# A nanobody against an Agarivorans glycerophosphoryl diester phosphodiesterase

The starting design was a 116-residue nanobody (VHH), placed against a mostly loop-built surface of glycerophosphoryl diester phosphodiesterase from Agarivorans. Every target–binder structure here was modelled, and every outcome is a prediction drawn from those models.

Target sequence: MAIIVGHRGAAGSAPENTLAGLDRAAELGLSWVEFDTFLASDHQAIVFHDENLDRCTHSSGKVAEHSLDQLLSIDAGVKFAPEFIGQQIPSLRQYLIHAKQLGLKLNLELKYHQQPRQQLAEAVLEEIEHCNFPLSDLLISSFDHQILLFLHKHAKQLELAQLYEAPPENWRQQLADIDAVACHCNYQKLSVAQAKQIKLAGYRLSTYTVNEPTEITALLPWLDMVISDFPERFL

Starting design: EVQLQASGGGLVQAGGSLRLSCAASRSILNIVNSGWYRQAPGKQRELVASIAYYGATYYPDSVKGRFAISRDNAENTVYLQMNSLKPEDTAVYYCNTVDVDYDEFWGQGTQVTVSS

Predicted complex (target, then binder):
């Protein structure tokens, strides 16, 4: 049975990438949450998906042009629903501490967003170490292969997953290069034949973002994880 | 292209009731929130009810206890039951629905007029 993972927390029922999303995931009985992180202007890690503030907040402009303190003051819940007024953009530190208190396991996605790869990776590693977050409860993923290569070289105890849209022709070499444990693909761009090949090669396979269970019926026997905005639809 | 159609407005006596409907032309997938707003002449549009995907509802104090929002997913319709209507409730009423990507779908307004 595939594990159901809450996308950006539980984005269908709480604002994405907020502490409320972690609370909602725990209330739903989930064991795993996926979320996004990258750097503020002062190179402190924050939890947010987009390059710009505009979609999820009433603020505007590039996230990376704001300091951590400025970002922590921005409400990321009010645009979702009035009950979430006061749900601010979290720092990575706040997010890790809260997830640990809830006993949640995390798929941490590193968002490249054209930031310096080494600084991004190091900031995230520093917060993981500071929080003493259990490495057995952590899977680090990225679309950016170079960030994953850096992590593999400098933090070999971490479990890594390569994110793809569609698996590229050289997926075997890329996964081997980082000693990946998993491959994460867009379910709409992953064939059953490709899923079988990835599993036969010995990797875990996850898909995103699946919001209707019937859309992955054929893939499901080959999946270890399903990442959803509406995880309750799979339970 | 999804279109929302608001209906059920009209003229009603103070103390009366109306039920507004907001029908979508087809299913909107992955809804996170739906709401009703109103705008009286010379005033800003204000939220009067919302319903989250998970069922939580919100009402401002001005209508709490008198208005009730509900959603019928089989009919792709959001309703606003308005009871104990007052002249102050006179406004054009608008509905919206928001999906998980924060795409907004708005209905055209329906006039509610409450006579004293």
């Amino acid at each position: 049975m595939a594990i159901i993972v809450g996308h950006r927390g539980a984005a269908g029922s709480a604002p994405e990438n907020t502490l409320a999303g972690l609370d909602r995931a725990a209330e739903l009985g989930l064991s795993w949450v996926e979320f996004d992180t990258f750097l503020a202007s002062d190179h402190q890690a924050i939890v947010f998906h987009d390059e710009n503030l505009d979609r999820c907040t009433h603020s505007s402009g590039k996230v990376a042009e704001h300091s951590l303190d400025q970002l922590l003051s921005i409400d990321a819940g009010v645009k979702f629903a009035p009950e979430f007024i006061g749900q601010q953009i979290p720092s990575l530190r706040q997010y890790l501490i809260h997830a640990k208190q809830l006993g949640l396991k995390l798929n941490l996605e590193l968002k490249y967003h054209q930031q310096p790869r080494q600084q991004l990776a190091e900031a995230v590693l520093e917060e993981i170490e500071h929080c003493n977050f259990p490495l057995s409860d952590l899977l680090i993923s990225s679309f950016d292969h170079q960030i994953l290569l850096f992590l593999h070289k400098h933090a070999k105890q971490l479990e890594l997953a390569q994110l793809y849209e569609a698996p590229p022709e050289n997926w075997r070499q890329q996964l081997a290069d980082i000693d990946a444990v998993a491959c994460h693909c867009n379910y709409q761009k992953l064939s059953v034949a490709q899923a079988k090949q990835i599993k036969l090669a010995g990797y875990r396979l996850s898909t995103y973002t699946v919001n209707e269970p019937t859309e992955i019926t054929a893939l499901l026997p080959w999946l270890d994880m399903v990442i959803s905005d509406f995880p309750e639809r799979f339970l | 292209e999804v279109q929302l159609q608001a209906s059920g407005g009209g003229l009603v006596q103070a103390g009366g009731s109306l039920r507004l409907s907001c029908a979508a032309s087809r299913s909107i997938l992955n809804i996170v929130n739906s709401g009703w707003y109103r705008q009286a002449p010379g005033k800003q549009r204000e939220l009067v009810a919302s319903i989250a995907y998970y069922g939580a509802t919100y009402y401002p104090d001005s209508v709490k206890g008198r208005f009730a929002i509900s959603r019928d997913n089989a009919e792709n319709t959001v309703y606003l039951q308005m009871n104990s209507l007052k002249p102050e409730d006179t406004a054009v009423y608008y509905c919206n629905t928001v999906d998980v990507d924060y795409d907004e779908f708005w209905g055209q307004g329906t006039q509610v007029t409450v006579s004293s």

Residues are numbered sequentially along each chain, with no antibody numbering scheme. All three of the binder's CDR loops met the target. In CDR1, N30 lay against target N211 and F230 and hydrogen-bonded to R233, while V32 rested on G12 and F80. In CDR2, Y53 contacted target F230 and hydrogen-bonded to the helical residues E232 and R233, Y54 met S13 and L28, and Y58 covered P82. In CDR3, V100 sat on target A11 and D229, and Y102 lay among R55, C56, K79 and F80.

Each round altered the binder and was compared with the working design, the best found up to that point.

## 1. N30L + I31L

In CDR1, N30 touched target N211 and F230 and hydrogen-bonded to R233, while I31 grazed G12 and F230. Computed binding went down sharply. The variant had no reliable placement on the target. Leucine cannot replace the hydrogen bond of an asparagine side chain, which may explain the loss, although I31L could also have disturbed the loop.

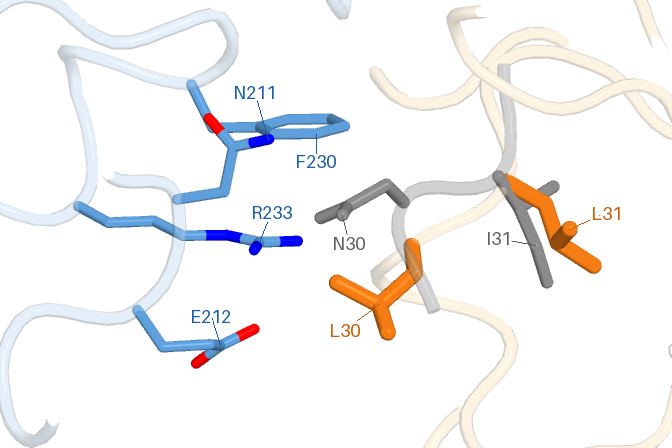
N30L + I31L near target N211, F230 and R233, with old side chains in gray, new ones in orange and target residues in blue. Here and below, any dashes link polar atoms that lie close in one sampled model; the text counts only contacts that most of the models share.

## 2. Y54W + Y102E

Y54 in CDR2 rested on target S13 and L28, and Y102 in CDR3 on R55, C56, K79 and F80. The pair was predicted to destabilize the complex severely, and no dependable arrangement emerged. Glutamate might seem suited to the nearby arginine and lysine, but it gives up the ring's broad packing surface. The bulkier tryptophan may have been a separate burden.

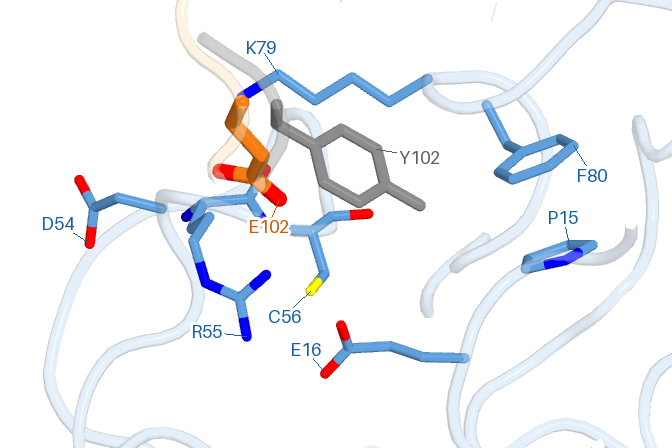
Y102E, laid onto the earlier design's pose, near target R55, C56, K79 and F80.

## 3. Y53F + D101E

Y53 in CDR2 met target F230 and hydrogen-bonded to E232 and R233, whereas D101 in CDR3 only brushed R55. Computed binding stayed about level, and the starting design was retained.

F53 lost the hydrogen bonds but lay against target F230 and E232, while E101 came near the like-charged D229. Binder Y54 gained contact with target R24, and V100 with F230. The hydroxyl at 53 therefore seemed dispensable, unless the added packing masked its loss.

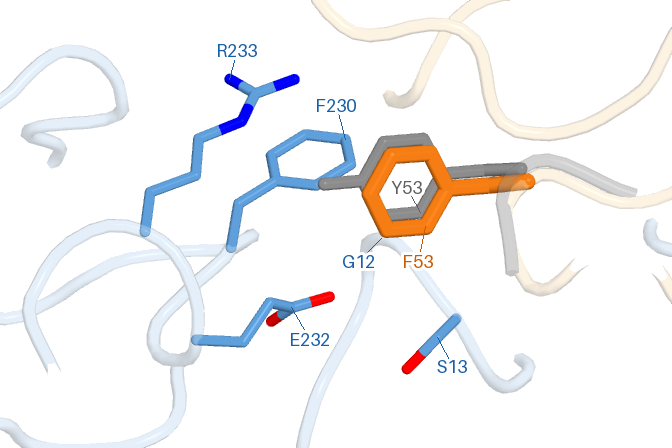
Y53F beside target F230, E232 and R233.

## 4. Y58F + V100A

Y58 in CDR2 covered target P82, and V100 in CDR3 sat on A11 and D229. The result was a large predicted loss, with the binder's position left uncertain. Alanine may have left a gap where valine had fitted, but the removal of the hydroxyl at 58 could also have contributed.

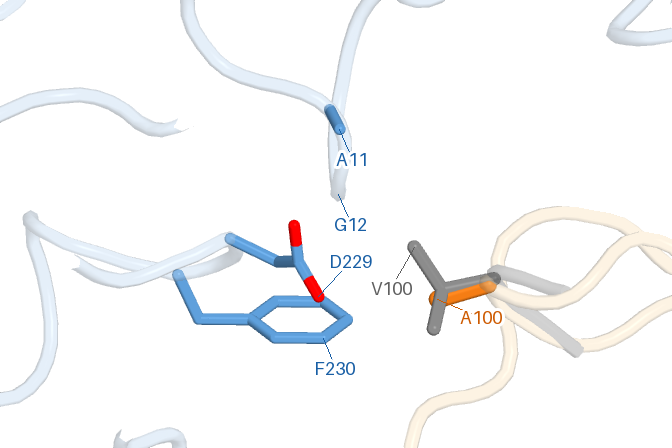
V100A near target A11, G12, D229 and F230.

## 5. I31V + Y102T

I31 made only glancing contact with target G12 and F230, while Y102 spanned R55, C56, K79 and F80. This variant was a far poorer predicted binder and found no convincing fit. Threonine is probably too short to cover the tyrosine's patch, though the smaller residue at 31 may have shared responsibility.

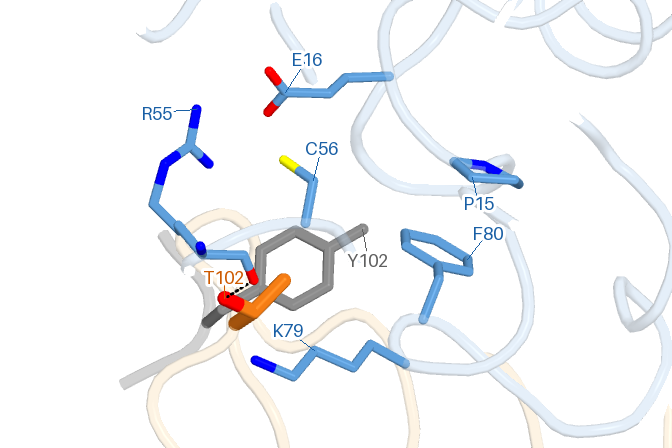
Y102T near target R55, C56, K79 and F80.

## 6. V98Y

V98 in CDR3 had no persistent contact with the target. With this single change, the modelled interface deteriorated drastically, and the binder could not be placed with confidence. Lost contacts do not explain this. A large, rigid ring may have crowded neighbouring binder residues or displaced the loop.

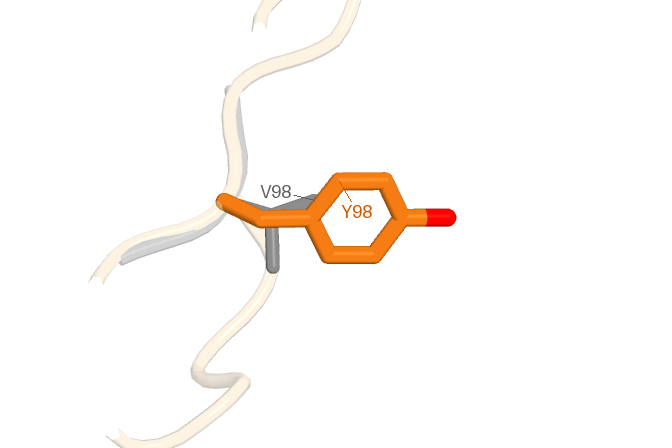
V98Y, with no target residue close enough to be drawn.

## 7. N33D + Y58V

N33 in CDR1 lightly touched target F80 and A81, and Y58 lay on P82. Computed binding fell steeply, leaving no trustworthy model of the complex. Aspartate brings a charge and loses the amide's hydrogen-bond donor, while valine removes a ring that can stack on proline. Either could have been costly.

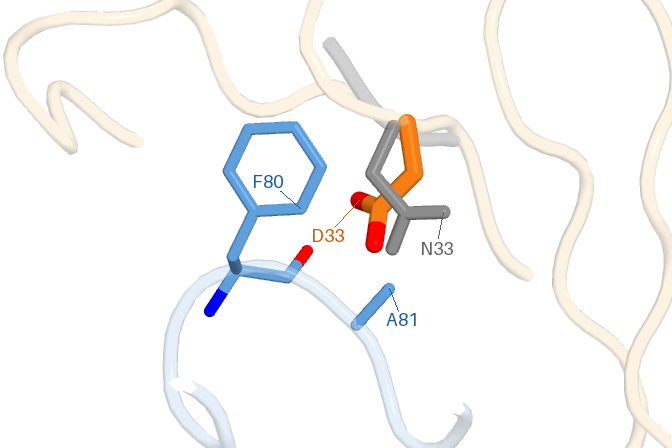
N33D, laid onto the earlier design's pose, beside target F80 and A81.

## 8. V32I

V32 in CDR1 sat against target G12 and F80. The change was predicted to stabilize the complex, and the variant became the working design.

I32 kept the same partners, and binder V100 additionally reached target F230. Isoleucine preserves valine's branched, nonpolar shape with one more carbon, which probably filled the space between the glycine and the aromatic ring more fully.

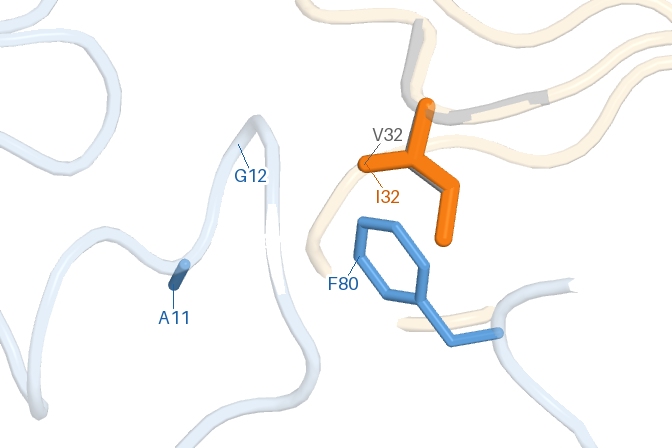
V32I beside target A11, G12 and F80.

## 9. Y54H + Y58R

In CDR2 of the working design, Y54 rested on target S13 and Y58 on P82. Replacing both brought a heavy predicted loss.

H54 only skimmed target S13, R24 and E83, and R58 lay against E83 instead of P82. Binder framework residue L47 picked up contact with P82. Neither this nor an arginine beside a glutamate appeared to compensate for the packing of the tyrosines.

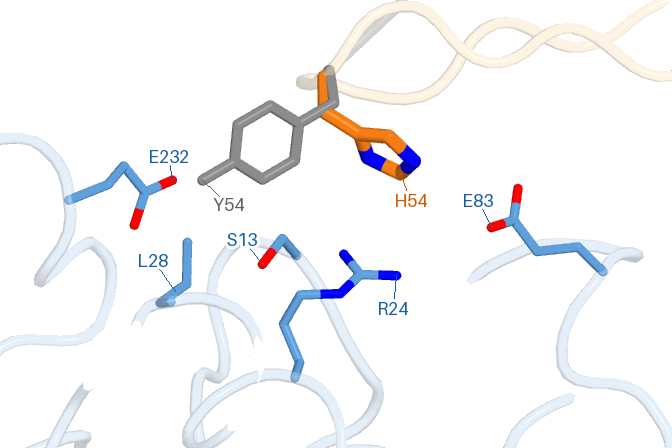
Y54H near target S13, R24 and E83.

## 10. A52S + V100G

A52 in CDR2 made no lasting target contact, whereas V100 touched A11, D229 and F230. The variant was a much poorer predicted binder, without a well-defined position. Glycine removes the side chain and loosens the backbone, so this result, like round 4, suggested a need for bulk at 100. The serine's effect was not tested separately.

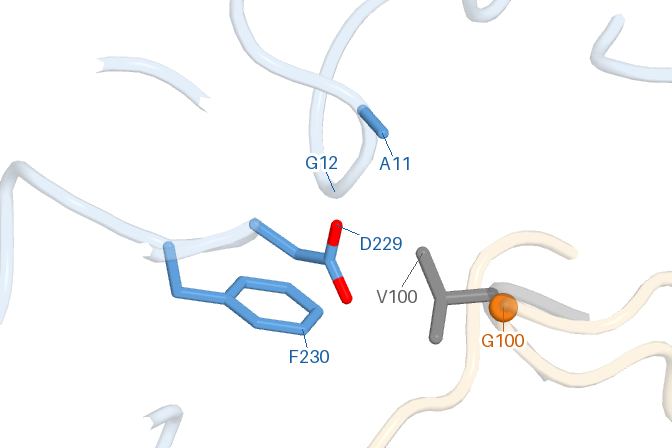
V100G near target A11, D229 and F230.

## 11. I32R + D101E

I32 lay against target G12 and F80, and D101 grazed R55. The modelled interface deteriorated greatly, and no credible arrangement remained. Because D101E had been tolerated alongside Y53F, I32R was the likelier cause. A long, charged side chain would be expected to fit this snug nonpolar site badly.

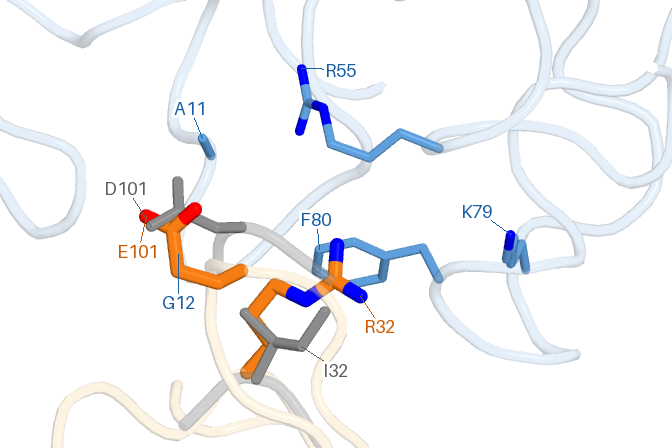
I32R + D101E near target G12, R55, K79 and F80.

## 12. I31Y + Y102F

I31 just reached target F230, while Y102 contacted R55, K79 and F80. Computed binding dropped a long way, and the binder's placement was unresolved. Phenylalanine keeps the ring at 102, so either the hydroxyl mattered or the bulky tyrosine at 31 upset CDR1. The paired changes could not distinguish these explanations.

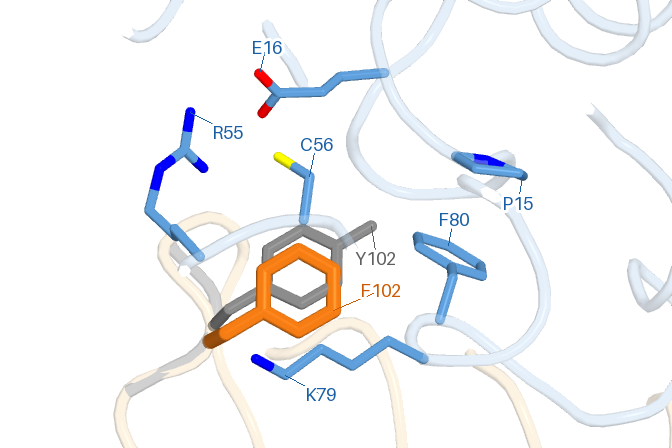
Y102F near target R55, K79 and F80.

## 13. L29S + V98M

Neither L29 in CDR1 nor V98 in CDR3 touched the target consistently. Together the changes gave a predicted gain, and both joined I32 in the working design.

S29 still made no regular contact, but M98 reached target F80, and binder Y102 regained contact with C56. Flexible methionine could plausibly bend toward F80 where the rigid tyrosine of round 6 could not be accommodated. An indirect contribution from S29 remained possible.

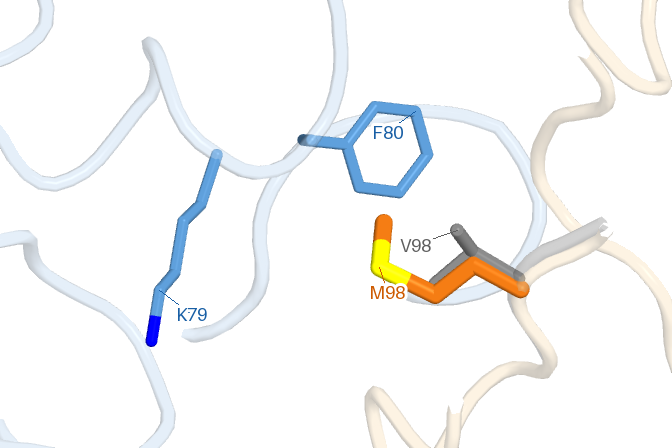
V98M beside target K79 and F80.

## 14. A52L + A56P

In CDR2, A52 had no stable target partner and A56 brushed target E83. The modelled interface improved, and both changes were carried forward.

L52 packed against target F80 and A81, while P56 remained in light contact with E83. Binder Y54 gained a hydrogen bond to the backbone of target S13, and Y53 lost its bond to R233. Leucine probably filled unused nonpolar space, and proline may have stiffened the loop, but neither was tested alone.

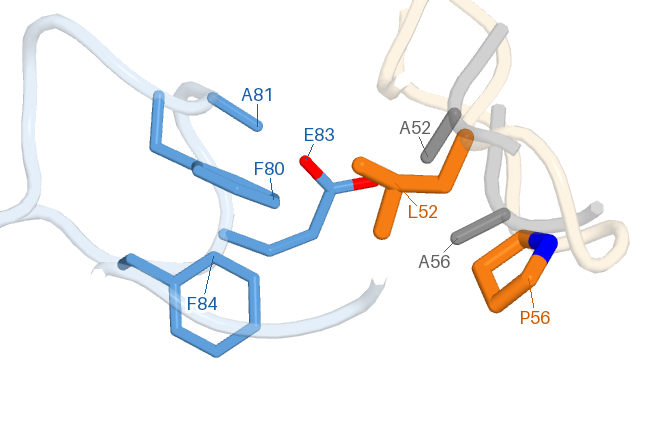
A52L + A56P near target F80, A81 and E83.

## 15. Y54R + Y58V

Y54 now lay against target S13 and R24 and hydrogen-bonded to the S13 backbone, while Y58 still covered P82. These changes were predicted to destabilize the complex strongly.

R54 touched S13 without the hydrogen bond and sat near the like-charged R24, and V58 had no sustained target contact. Binder L52 lost target F80, although Y53 recovered its bond to R233. Charge repulsion and reduced packing probably both contributed.

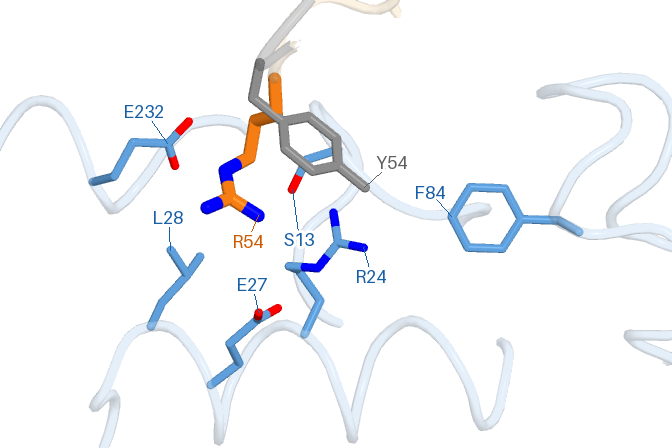
Y54R near target S13 and R24.

## 16. N33W + Y102L

N33 by now hydrogen-bonded to the backbone of target F80, and Y102 contacted R55, C56, K79 and F80. A large predicted loss followed, with no secure placement of the binder. Tryptophan was probably too large to reproduce the asparagine's bond, and leucine lacks tyrosine's flat ring and hydroxyl. Their separate effects were unknown.

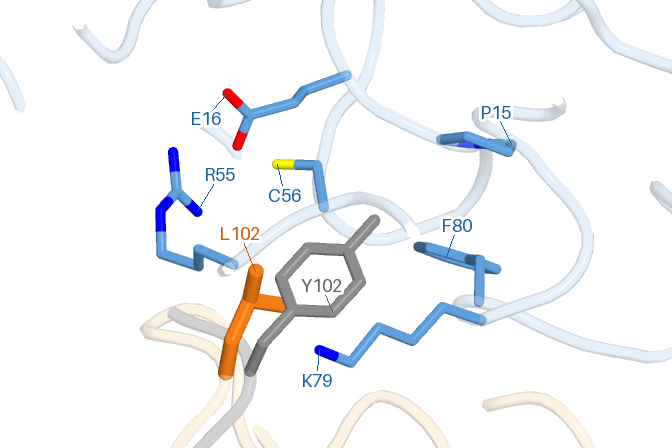
Y102L, laid onto the earlier design's pose, near target R55, C56, K79 and F80.

## The final design and what the predictions favor

The best design came from round 14 and carried L29S + V32I + A52L + A56P + V98M. It was a far better predicted binder than the start, with a confidently modelled interface.

Final design: EVQLQASGGGLVQAGGSLRLSCAASRSISNIINSGWYRQAPGKQRELVASILYYGPTYYPDSVKGRFAISRDNAENTVYLQMNSLKPEDTAVYYCNTMDVDYDEFWGQGTQVTVSS

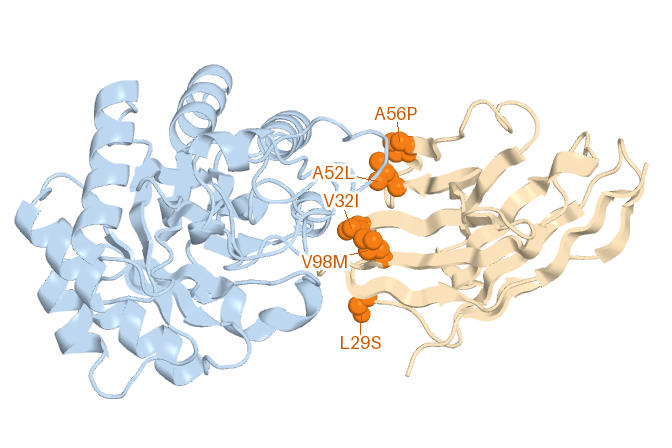
The whole final complex, with the target in pale blue, the binder in pale orange and side chains that differ from the start as orange spheres.

The predictions favored moderately sized nonpolar side chains around target F80. The clearest case was isoleucine at binder position 32. Leucine at 52 and methionine at 98 also fitted, although each arrived with a second change, and the M98 contact was not evident in the final model.

They also favored keeping the binder's other anchors: N30 bonded to target R233, N33 bonded to the F80 backbone, and V100 against A11, D229 and F230. Tyrosine was preferred at 54 by target S13 and R24, at 58 on P82, and at 102 among R55, C56, K79 and F80. These preferences rested on paired changes, so the weight of each remained uncertain. At 53, an aromatic ring on target F230 seemed sufficient, with or without its hydroxyl.

The predictions argued against tyrosine at 98 and, less directly, against shrinking V100, replacing the tyrosines at 54, 58 and 102, or putting a positive charge at 32 or beside target R24.